# Side-chain recognition between a minibinder and a Methanosarcinales signal transduction protein

The target was a signal transduction protein from Methanosarcinales, possibly a single domain of it.

Target sequence: MNFTLDDTDNSLLTTGVAGLDVQLGGGIPAGTTLLVLAESGTGAEIFTKQFLYGGLENGEDGYYFSSDHSIPEIREDMKQFGWDVEKYEHTGKANFIDAYNSRFFNVLPSELRNKISAKDFLKQGMDPFNQLKSSLIQNHGTKYRMVIDSISYFLRAYDMNSVIEVIELMSSIGKLSGGLHLILAVKGLHDDLTINTMKHMADGVIELYVKDRASQIERGLVVRKMRGLIVPNRSISFDITPKGIELETTTRVL

Starting design: GYTDQEKIALLEKLFEANPSIYFQMQRVVNAKVDEADLDEFLDELIELAVVLAEIGDKNSKAYKKQEKKFNKAVDKAMKRAAAR

The predicted pose of the binder on its target:
């Protein structure tokens, strides 16, 4: 495996998946906006959580935007892999944004929305797209990573150009801050133009896929690009274990 | 005081100018505490945040002092969640 490092202050940051870090020569370049494009059933939602937790364990701040699951569900999912995020939430290191519940706010009649209490307003949250944009421009005092799980809600609820502009903002802010931004997109929910545009704009692209082999389900990962690194053009098998995603070791006679 | 709608307007401006306040309030909203405790903590946090919005200048000494009070209230709520 070959890789290239710039002479500038580039650090490589853990993916949270040690086998993948090895394949990347140590990790992902700081400031990368990473698109994870995944088929259903690949465990992509485990990858996003493992990615977040790896950063927290490495002293980074973590931001997780969830449009498809409530925060209690996310905590429970992470707990089953031994990822205790509550300790990081209590110290302000982990920040979960519940876009799942707030998306129902827009379906209420205007008269009901104007009569809610300030407490109910907080419990419903702000508009998720504005929350995302605001969190990108705030001053981060330490290295951080941000997960968008998933972009599909935003692509349905907002026009394509608005979403593309946010991805451009992520890449620009990443170069300034050194923070990592992971965008999860589910394969097959969006047309090819949308997906190819996002692949072009992202600094890194990882694809997760499933293959049926006889009576077995095989999961694979391909790193399509990673700006600043030379990556191998091959797929890597992985398993979902009680400890999370683990890449297949190829130490058998290498 | 302010009506709920006035508080919401002040909070929205505050969150836009200082998103960390929103994230800290969301930590409390998502904490494992019972509903009565949550309501009590949110009542306190809203009042402290409204004062932050009134001060406005996040670089002023008054704002930084008030933000410290706000963060202490968040820490109190989060310590109670951890004790459970």
């Amino acid at each position: 495996m070959n890789f290239t490092l710039d002479d500038t202050d580039n650090s490589l940051l853990t993916t949270g998946v040690a086998g993948l870090d090895v394949q990347l020569g140590g990790g992902i370049p700081a400031g990368t906006t990473l698109l994870v494009l995944a088929e259903s059933g690949t465990g992509a939602e485990i990858f996003t959580k493992q990615f977040l937790y790896g950063g927290l364990e490495n002293g980074e701040d973590g931001y997780y935007f969830s449009s498809d699951h409530s925060i209690p569900e996310i905590r429970e999912d992470m707990k089953q892999f031994g990822w205790d995020v509550e300790k990081y939430e209590h110290t302000g290191k982990a920040n979960f944004i519940d876009a799942y519940n707030s998306r129902f706010f827009n379906v209420l009649p205007s008269e009901l929305r104007n009569k809610i209490s300030a407490k109910d307003f907080l419990k419903q949250g702000m508009d998720p797209f504005n929350q995302l944009k605001s969190s990108l421009i705030q001053n981060h005092g330490t290295k951080y990573r941000m997960v968008i799980d998933s972009i599909s809600y935003f692509l349905r609820a907002y026009d394509m150009n608005s979403v593309i502009e946010v991805i451009e903002l992520m890449s620009s802010i990443g170069k300034l801050s050194g923070g990592l931004h992971l965008i999860l997109a589910v394969k097959g929910l969006h047309d090819d133009l949308t997906i190819n545009t996002m692949k072009h704009m992202a600094d890194g692209v990882i694809e997760l896929y499933v293959k049926d082999r006889a009576s077995q389900i095989e999961r694979g990962l391909v790193v399509r690009k990673m700006r600043g690194l030379i990556v191998p053009n091959r797929s890597i098998s992985f398993d979902i274990t009680p400890k999370g995603i683990e890449l297949e070791t190829t130490t058998r006679v290498l | 005081g302010y009506t709920d709608q006035e508080k919401i307007a002040l909070l929205e401006k505050l969150f836009e100018a200082n998103p960390s306040i929103y994230f800290q309030m969301q930590r409390v909203v998502n904490a494992k505490v019972d509903e009565a405790d949550l309501d009590e903590f949110l009542d306190e946090l809203i009042e402290l945040a409204v004062v932050l919005a009134e001060i406005g200048d996040k670089n002023s000494k008054a704002y930084k002092k008030q933000e410290k009070k706000f963060n202490k209230a968040v820490d109190k709520a989060m310590k109670r969640a951890a004790a459970r």

The 84-residue binder began with three helices against the target. Helix 1 lay along target A118, F121 and L122, helix 2 reached from L122 and M126 across to Y63 and H90, and acidic residues of helix 3 paired with target K119 and K123. All structures and binding effects described here came from computation rather than experiment.

1. The mutation F15→R replaced a helix 1 ring that packed against target L122 and M126. Predicted binding was reduced, and the mutant could not be placed on the target with confidence. A charged side chain probably suited this hydrophobic patch poorly.

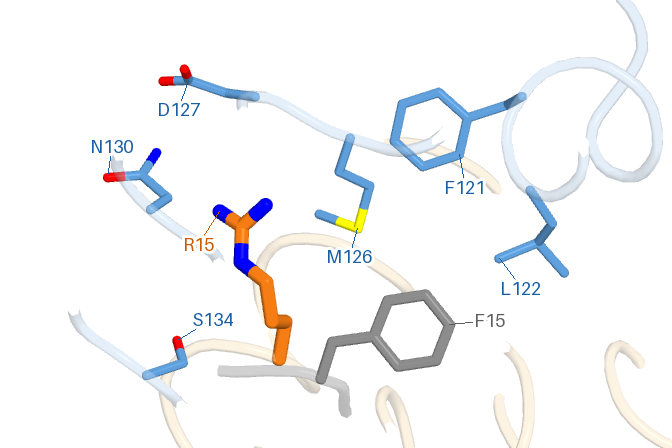
F15→R near target L122 and M126, with the old side chain gray, the new one orange and target residues blue. Only one of the repeated predictions is pictured each time, with dashes for its possible hydrogen bonds; the discussion ignores those that don't recur across predictions.

2. Two helix 2 mutations came together, Y22→M and A31→L. Y22 had touched target M126 and Q131, hydrogen-bonding to the latter, while A31 had no stable contact. The modelled interface improved greatly, and this mutant became the working design. M22 kept both neighbours without the hydrogen bond, L31 made no lasting contact, and binder L11 gained target F121. Flexible methionine may have fitted better, but the pair did not separate the two effects.

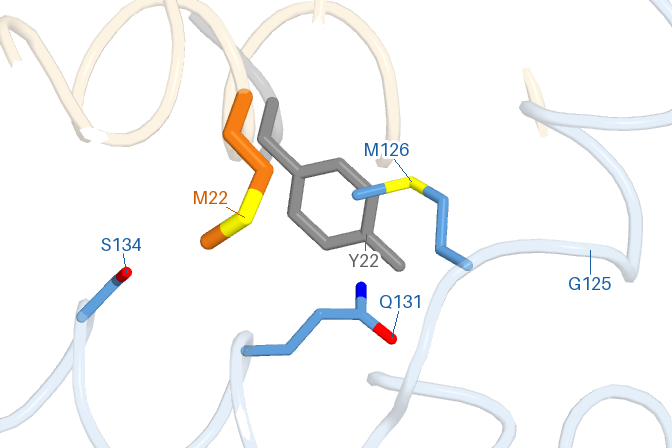
Y22→M beside target M126 and Q131.

3. V29→M lengthened a helix 2 residue resting on target L122. The modelled interaction got weaker. Methionine also reached K123, but binder L11 lost F121, M22 lost M126, and Q26 lost its hydrogen bond to the L122 backbone. The longer chain may have displaced its neighbours.

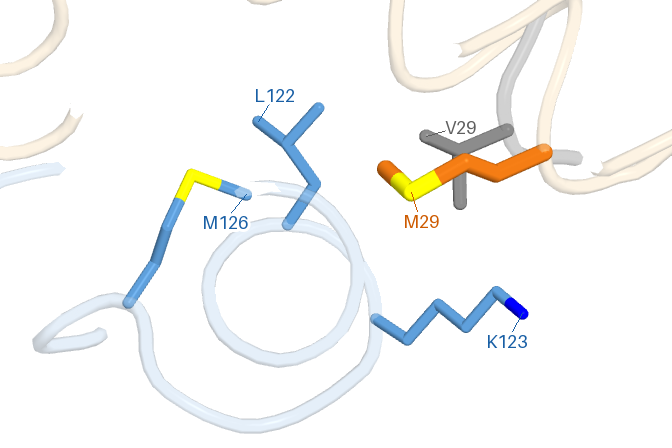
V29→M with target L122, K123 and M126.

4. In helix 2, F23→I exchanged a ring that lay against target Y63, N95, I97, S135 and Q138. Predicted affinity was higher, and the mutation was kept. Isoleucine retained only Y63, S135 and Q138, but binder P19 gained I137, and R27 moved its hydrogen bonds from the E89 and H90 backbones to the G92 backbone and N95. A smaller hydrophobic group seemingly let the helix settle differently.

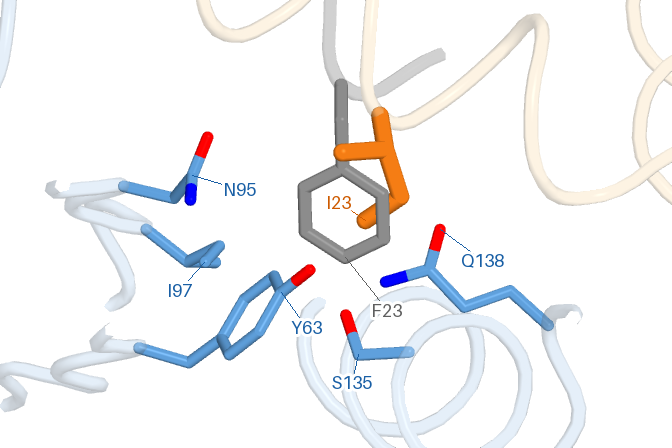
F23→I among target Y63, N95, I97, S135 and Q138.

5. This mutant combined I23→T, at the contact with target Y63, S135 and Q138, and M78→R, where helix 4 touched target H90. The modelled interface deteriorated sharply. T23 hydrogen-bonded to Q138 and R78 to the H90 and T91 backbones, but packing on Y63, S135 and H90 disappeared. The polar bonds probably failed to repay that loss, though either mutation could have been responsible.

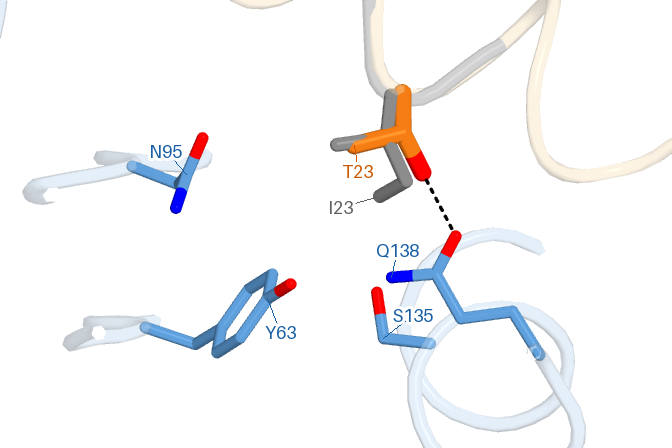
I23→T near target Y63, S135 and Q138.

6. V29→M was made in the working design carrying I23, where the valine touched target L122 and K123. The mutation was predicted to weaken binding. Methionine kept both contacts, but the M22 and Q26 contacts lost in mutant 3 vanished again, as did that of binder L38 with K123, consistent with crowding.

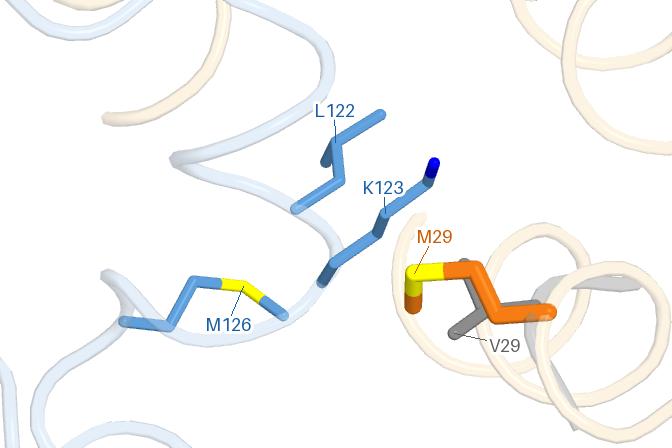
V29→M beside target L122 and K123.

7. V29→M was next paired with M78→L, altering the contacts with target L122 and K123 and with H90, respectively. Predicted affinity was lower. M29 held only L122, L78 scarcely reached H90, and the same M22 and Q26 contacts were lost. Since M29 alone had been unfavourable, the part played by L78 remained unclear.

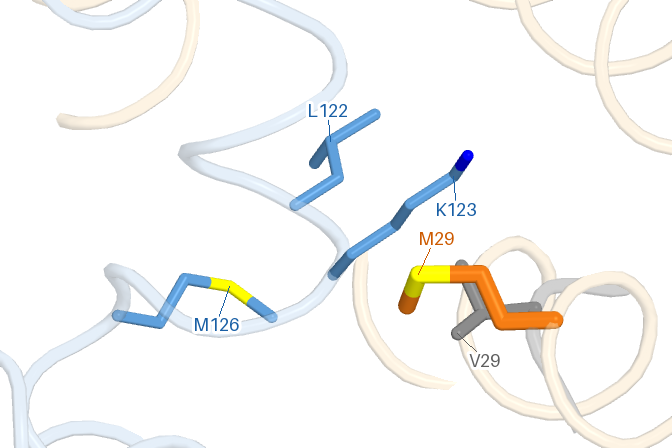
V29→M facing target L122, K123 and M126.

8. K32→Y changed a lysine in the loop after helix 2 that formed a salt bridge with target E86. The modelled interaction got stronger, and the working design took up the mutation. Tyrosine found no regular partner, but neighbouring L31 now packed against target E89 and H90, while V29 left L122. The benefit may have been indirect, through a repositioned end of the helix.

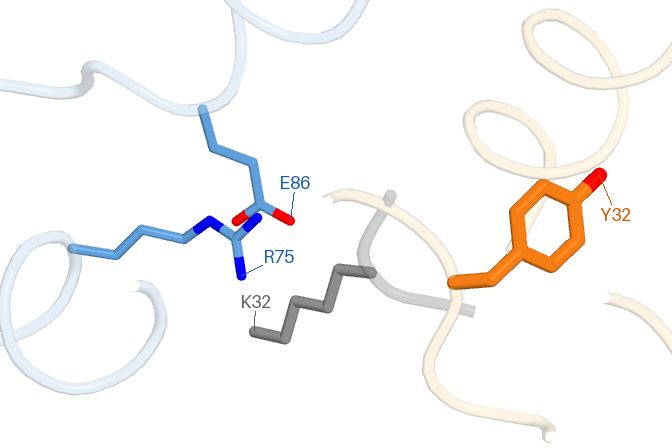
K32→Y near target R75 and E86.

9. E12→A shortened a helix 1 glutamate that lay against target F121. Predicted binding was greatly reduced. Alanine made no persistent contact, binder L11 also lost F121, and P19 lost I137. The methylene groups of glutamate had probably helped cover the aromatic ring.

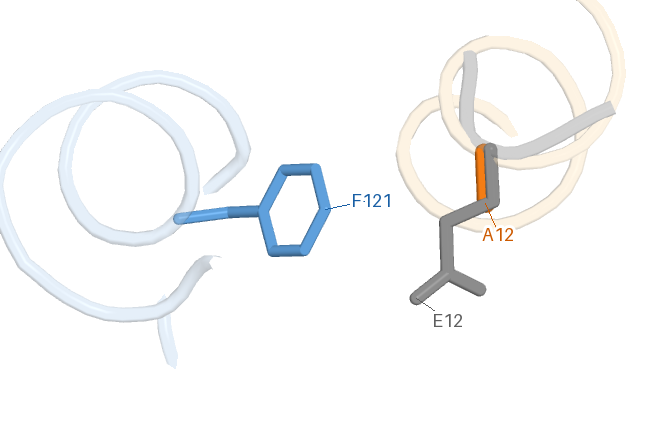
E12→A opposite target F121.

10. Helix 1 received both Q5→L and I8→R. Q5 had hydrogen-bonded to the target backbone at N114 and I116, and I8 had packed on A118 and F121. Predicted binding was essentially unchanged, so neither was adopted. L5 touched K115, while R8 kept the isoleucine's partners and bonded to the R113 and I116 backbones. These gains may have offset losses that included the contacts of binder K7 and L11.

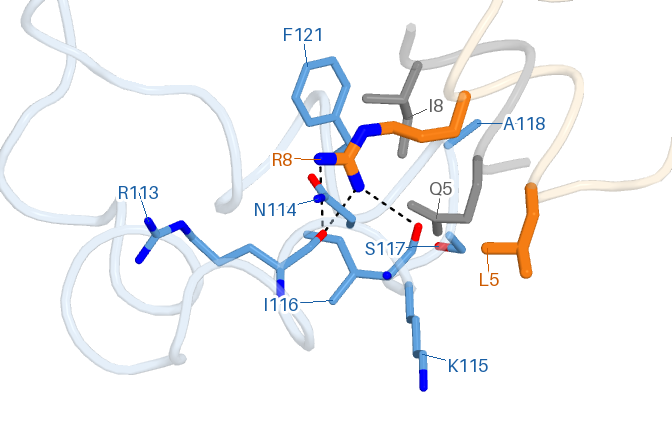
Q5→L and I8→R along target R113 to F121.

11. E12→K reversed the charge of the helix 1 residue on target F121. Predicted affinity stayed about the same, and glutamate was retained. Lysine also packed on the ring. Together with mutant 9, this suggested that side-chain length mattered here more than charge.

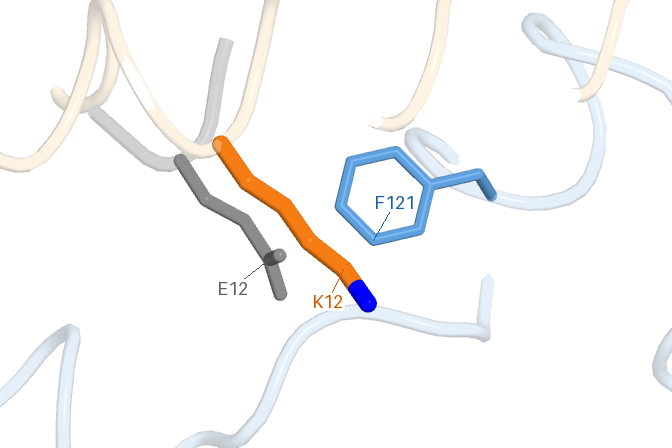
E12→K beside target F121.

12. L31→F enlarged the helix 2 residue lying on target E89 and H90. The modelled interface deteriorated. The ring kept both contacts and added E86, but binder R27 returned from G92 and N95 to the E89 and H90 backbones. The extra bulk may have disturbed the seating of the helix.

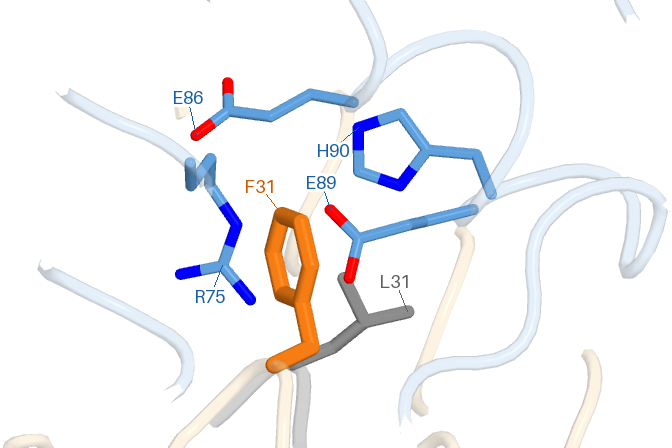
L31→F near target E86, E89 and H90.

13. F15→Y added a hydroxyl to the helix 1 ring on target L122 and M126. This was predicted to weaken binding severely. Tyrosine touched M126 and N130 but left L122, while binder P19 lost I137 and Q138, and M22 lost Q131. As with arginine, the patch appeared not to accept a polar group.

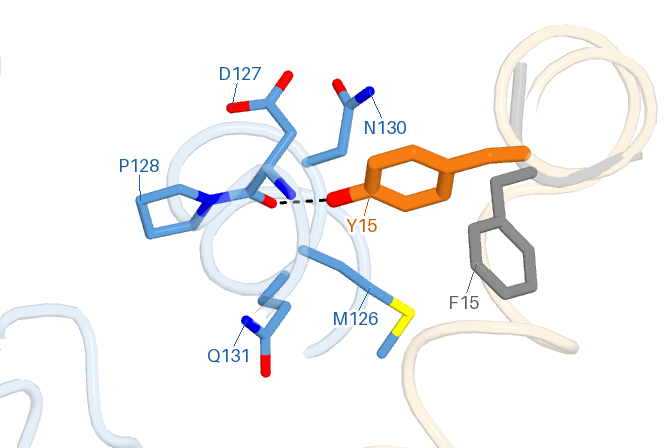
F15→Y near target M126 and N130, with the old binder laid onto the new pose.

14. Q5→A removed the helix 1 amide that bonded to the backbone of target N114 and I116. Predicted binding was little changed, and the working design kept glutamine. Alanine had no consistent contact, so those peripheral bonds probably contributed little, perhaps because water could replace them.

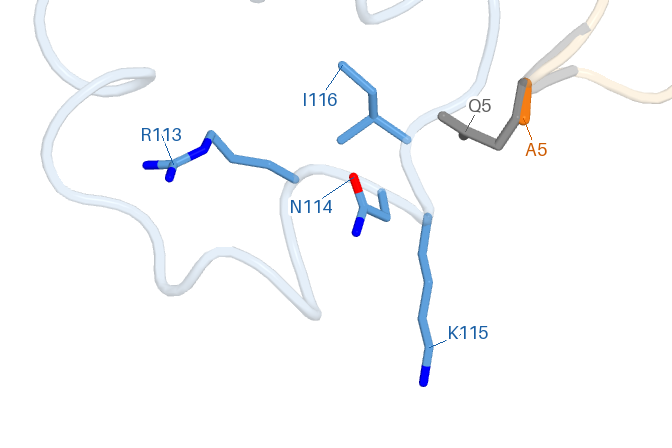
Q5→A beside target N114 and I116.

15. M22→Y restored the original helix 2 residue where methionine packed on target M126, Q131 and S134. The modelled interaction got much weaker. Tyrosine hydrogen-bonded to Q131 and the M126 backbone, but S134 was lost, binder L11 left F121, and R27 left G92 and N95. This single reversal supported a role for M22 in mutant 2, probably through better shape complementarity.

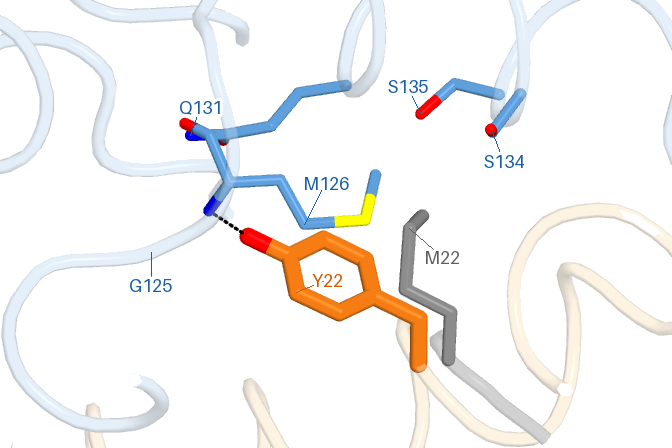
M22→Y among target M126, Q131 and S134.

16. L31→G removed the helix 2 side chain on target E89 and H90, and V51→T changed a helix 3 residue with no stable target contact. Predicted affinity fell. G31 only grazed R75, T51 stayed clear of the target, binder M78 lost H90, and R27 again left G92 and N95. Lost packing and glycine's flexibility were plausible causes, although an effect of T51 could not be excluded.

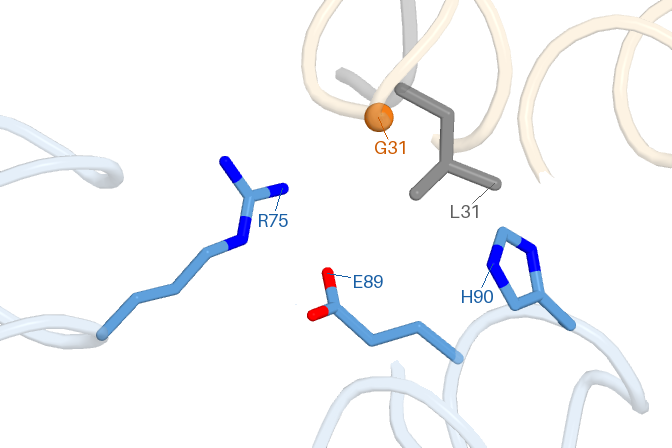
L31→G near target R75, E89 and H90.

17. D4→I replaced an aspartate at the start of helix 1 that touched target S117 and hydrogen-bonded to the A118 backbone. The modelled interface deteriorated markedly. Isoleucine kept S117 but could not form that bond, and binder Q5, K7 and N30 also lost contacts. The carboxylate had probably anchored the binder by capping the target helix that begins at A118.

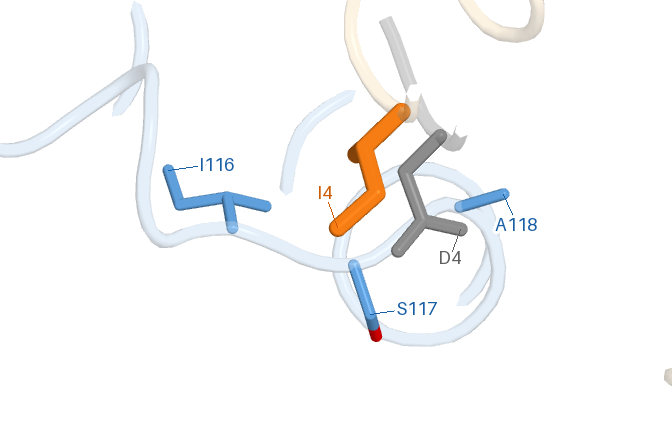
D4→I beside target S117 and A118.

18. I8→Y altered the helix 1 contact with target A118 and F121, and I23→T the helix 2 contact with Y63, N95 and S135. Predicted binding was strongly reduced. No reliable arrangement of the complex emerged, so contacts could not explain the result. Both T23 mutants fared badly, but each carried a second mutation.

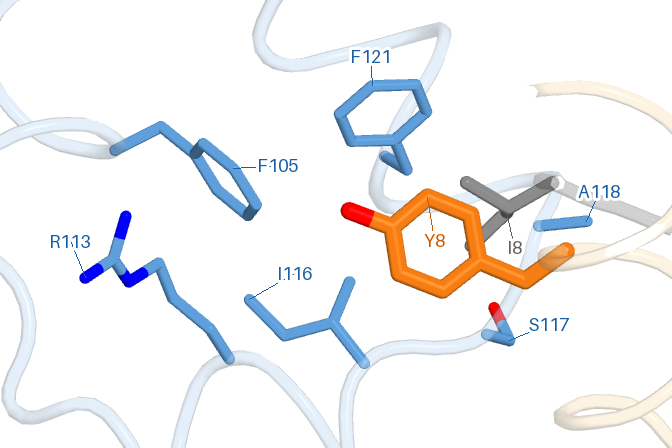
I8→Y near target A118 and F121.

The best design overall was mutant 8, carrying Y22→M, F23→I, A31→L and K32→Y. Its interface was modelled with confidence, and its predicted binding was far stronger than that of the starting design.

Final design: GYTDQEKIALLEKLFEANPSIMIQMQRVVNLYVDEADLDEFLDELIELAVVLAEIGDKNSKAYKKQEKKFNKAVDKAMKRAAAR

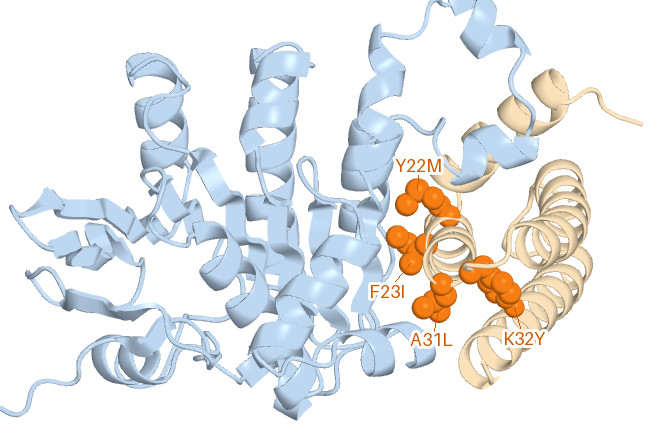
The final complex, with the target pale blue, the binder pale orange and side chains that differ from the start as orange spheres.

The predictions favoured nonpolar coverage of target F121, L122 and M126, with phenylalanine at binder position 15, methionine at 22 and a long side chain of either charge at 12. They preferred isoleucine at 23 against Y63 and S135, valine over methionine at 29, leucine at 31 against E89 and H90, and tyrosine over lysine at 32. Among polar contacts, they favoured D4 at the target A118 backbone, whereas Q5 was dispensable. R27 bonding to G92 and N95 accompanied the best designs, and the helix 3 salt bridges to K119 and K123 persisted but were not tested. The changes to avoid, on these predictions, were polar groups at 15, alanine at 12, isoleucine at 4, the tested aromatic rings at 22 and 31, and possibly threonine at 23. Extra hydrogen bonds did not compensate for a poorer modelled fit.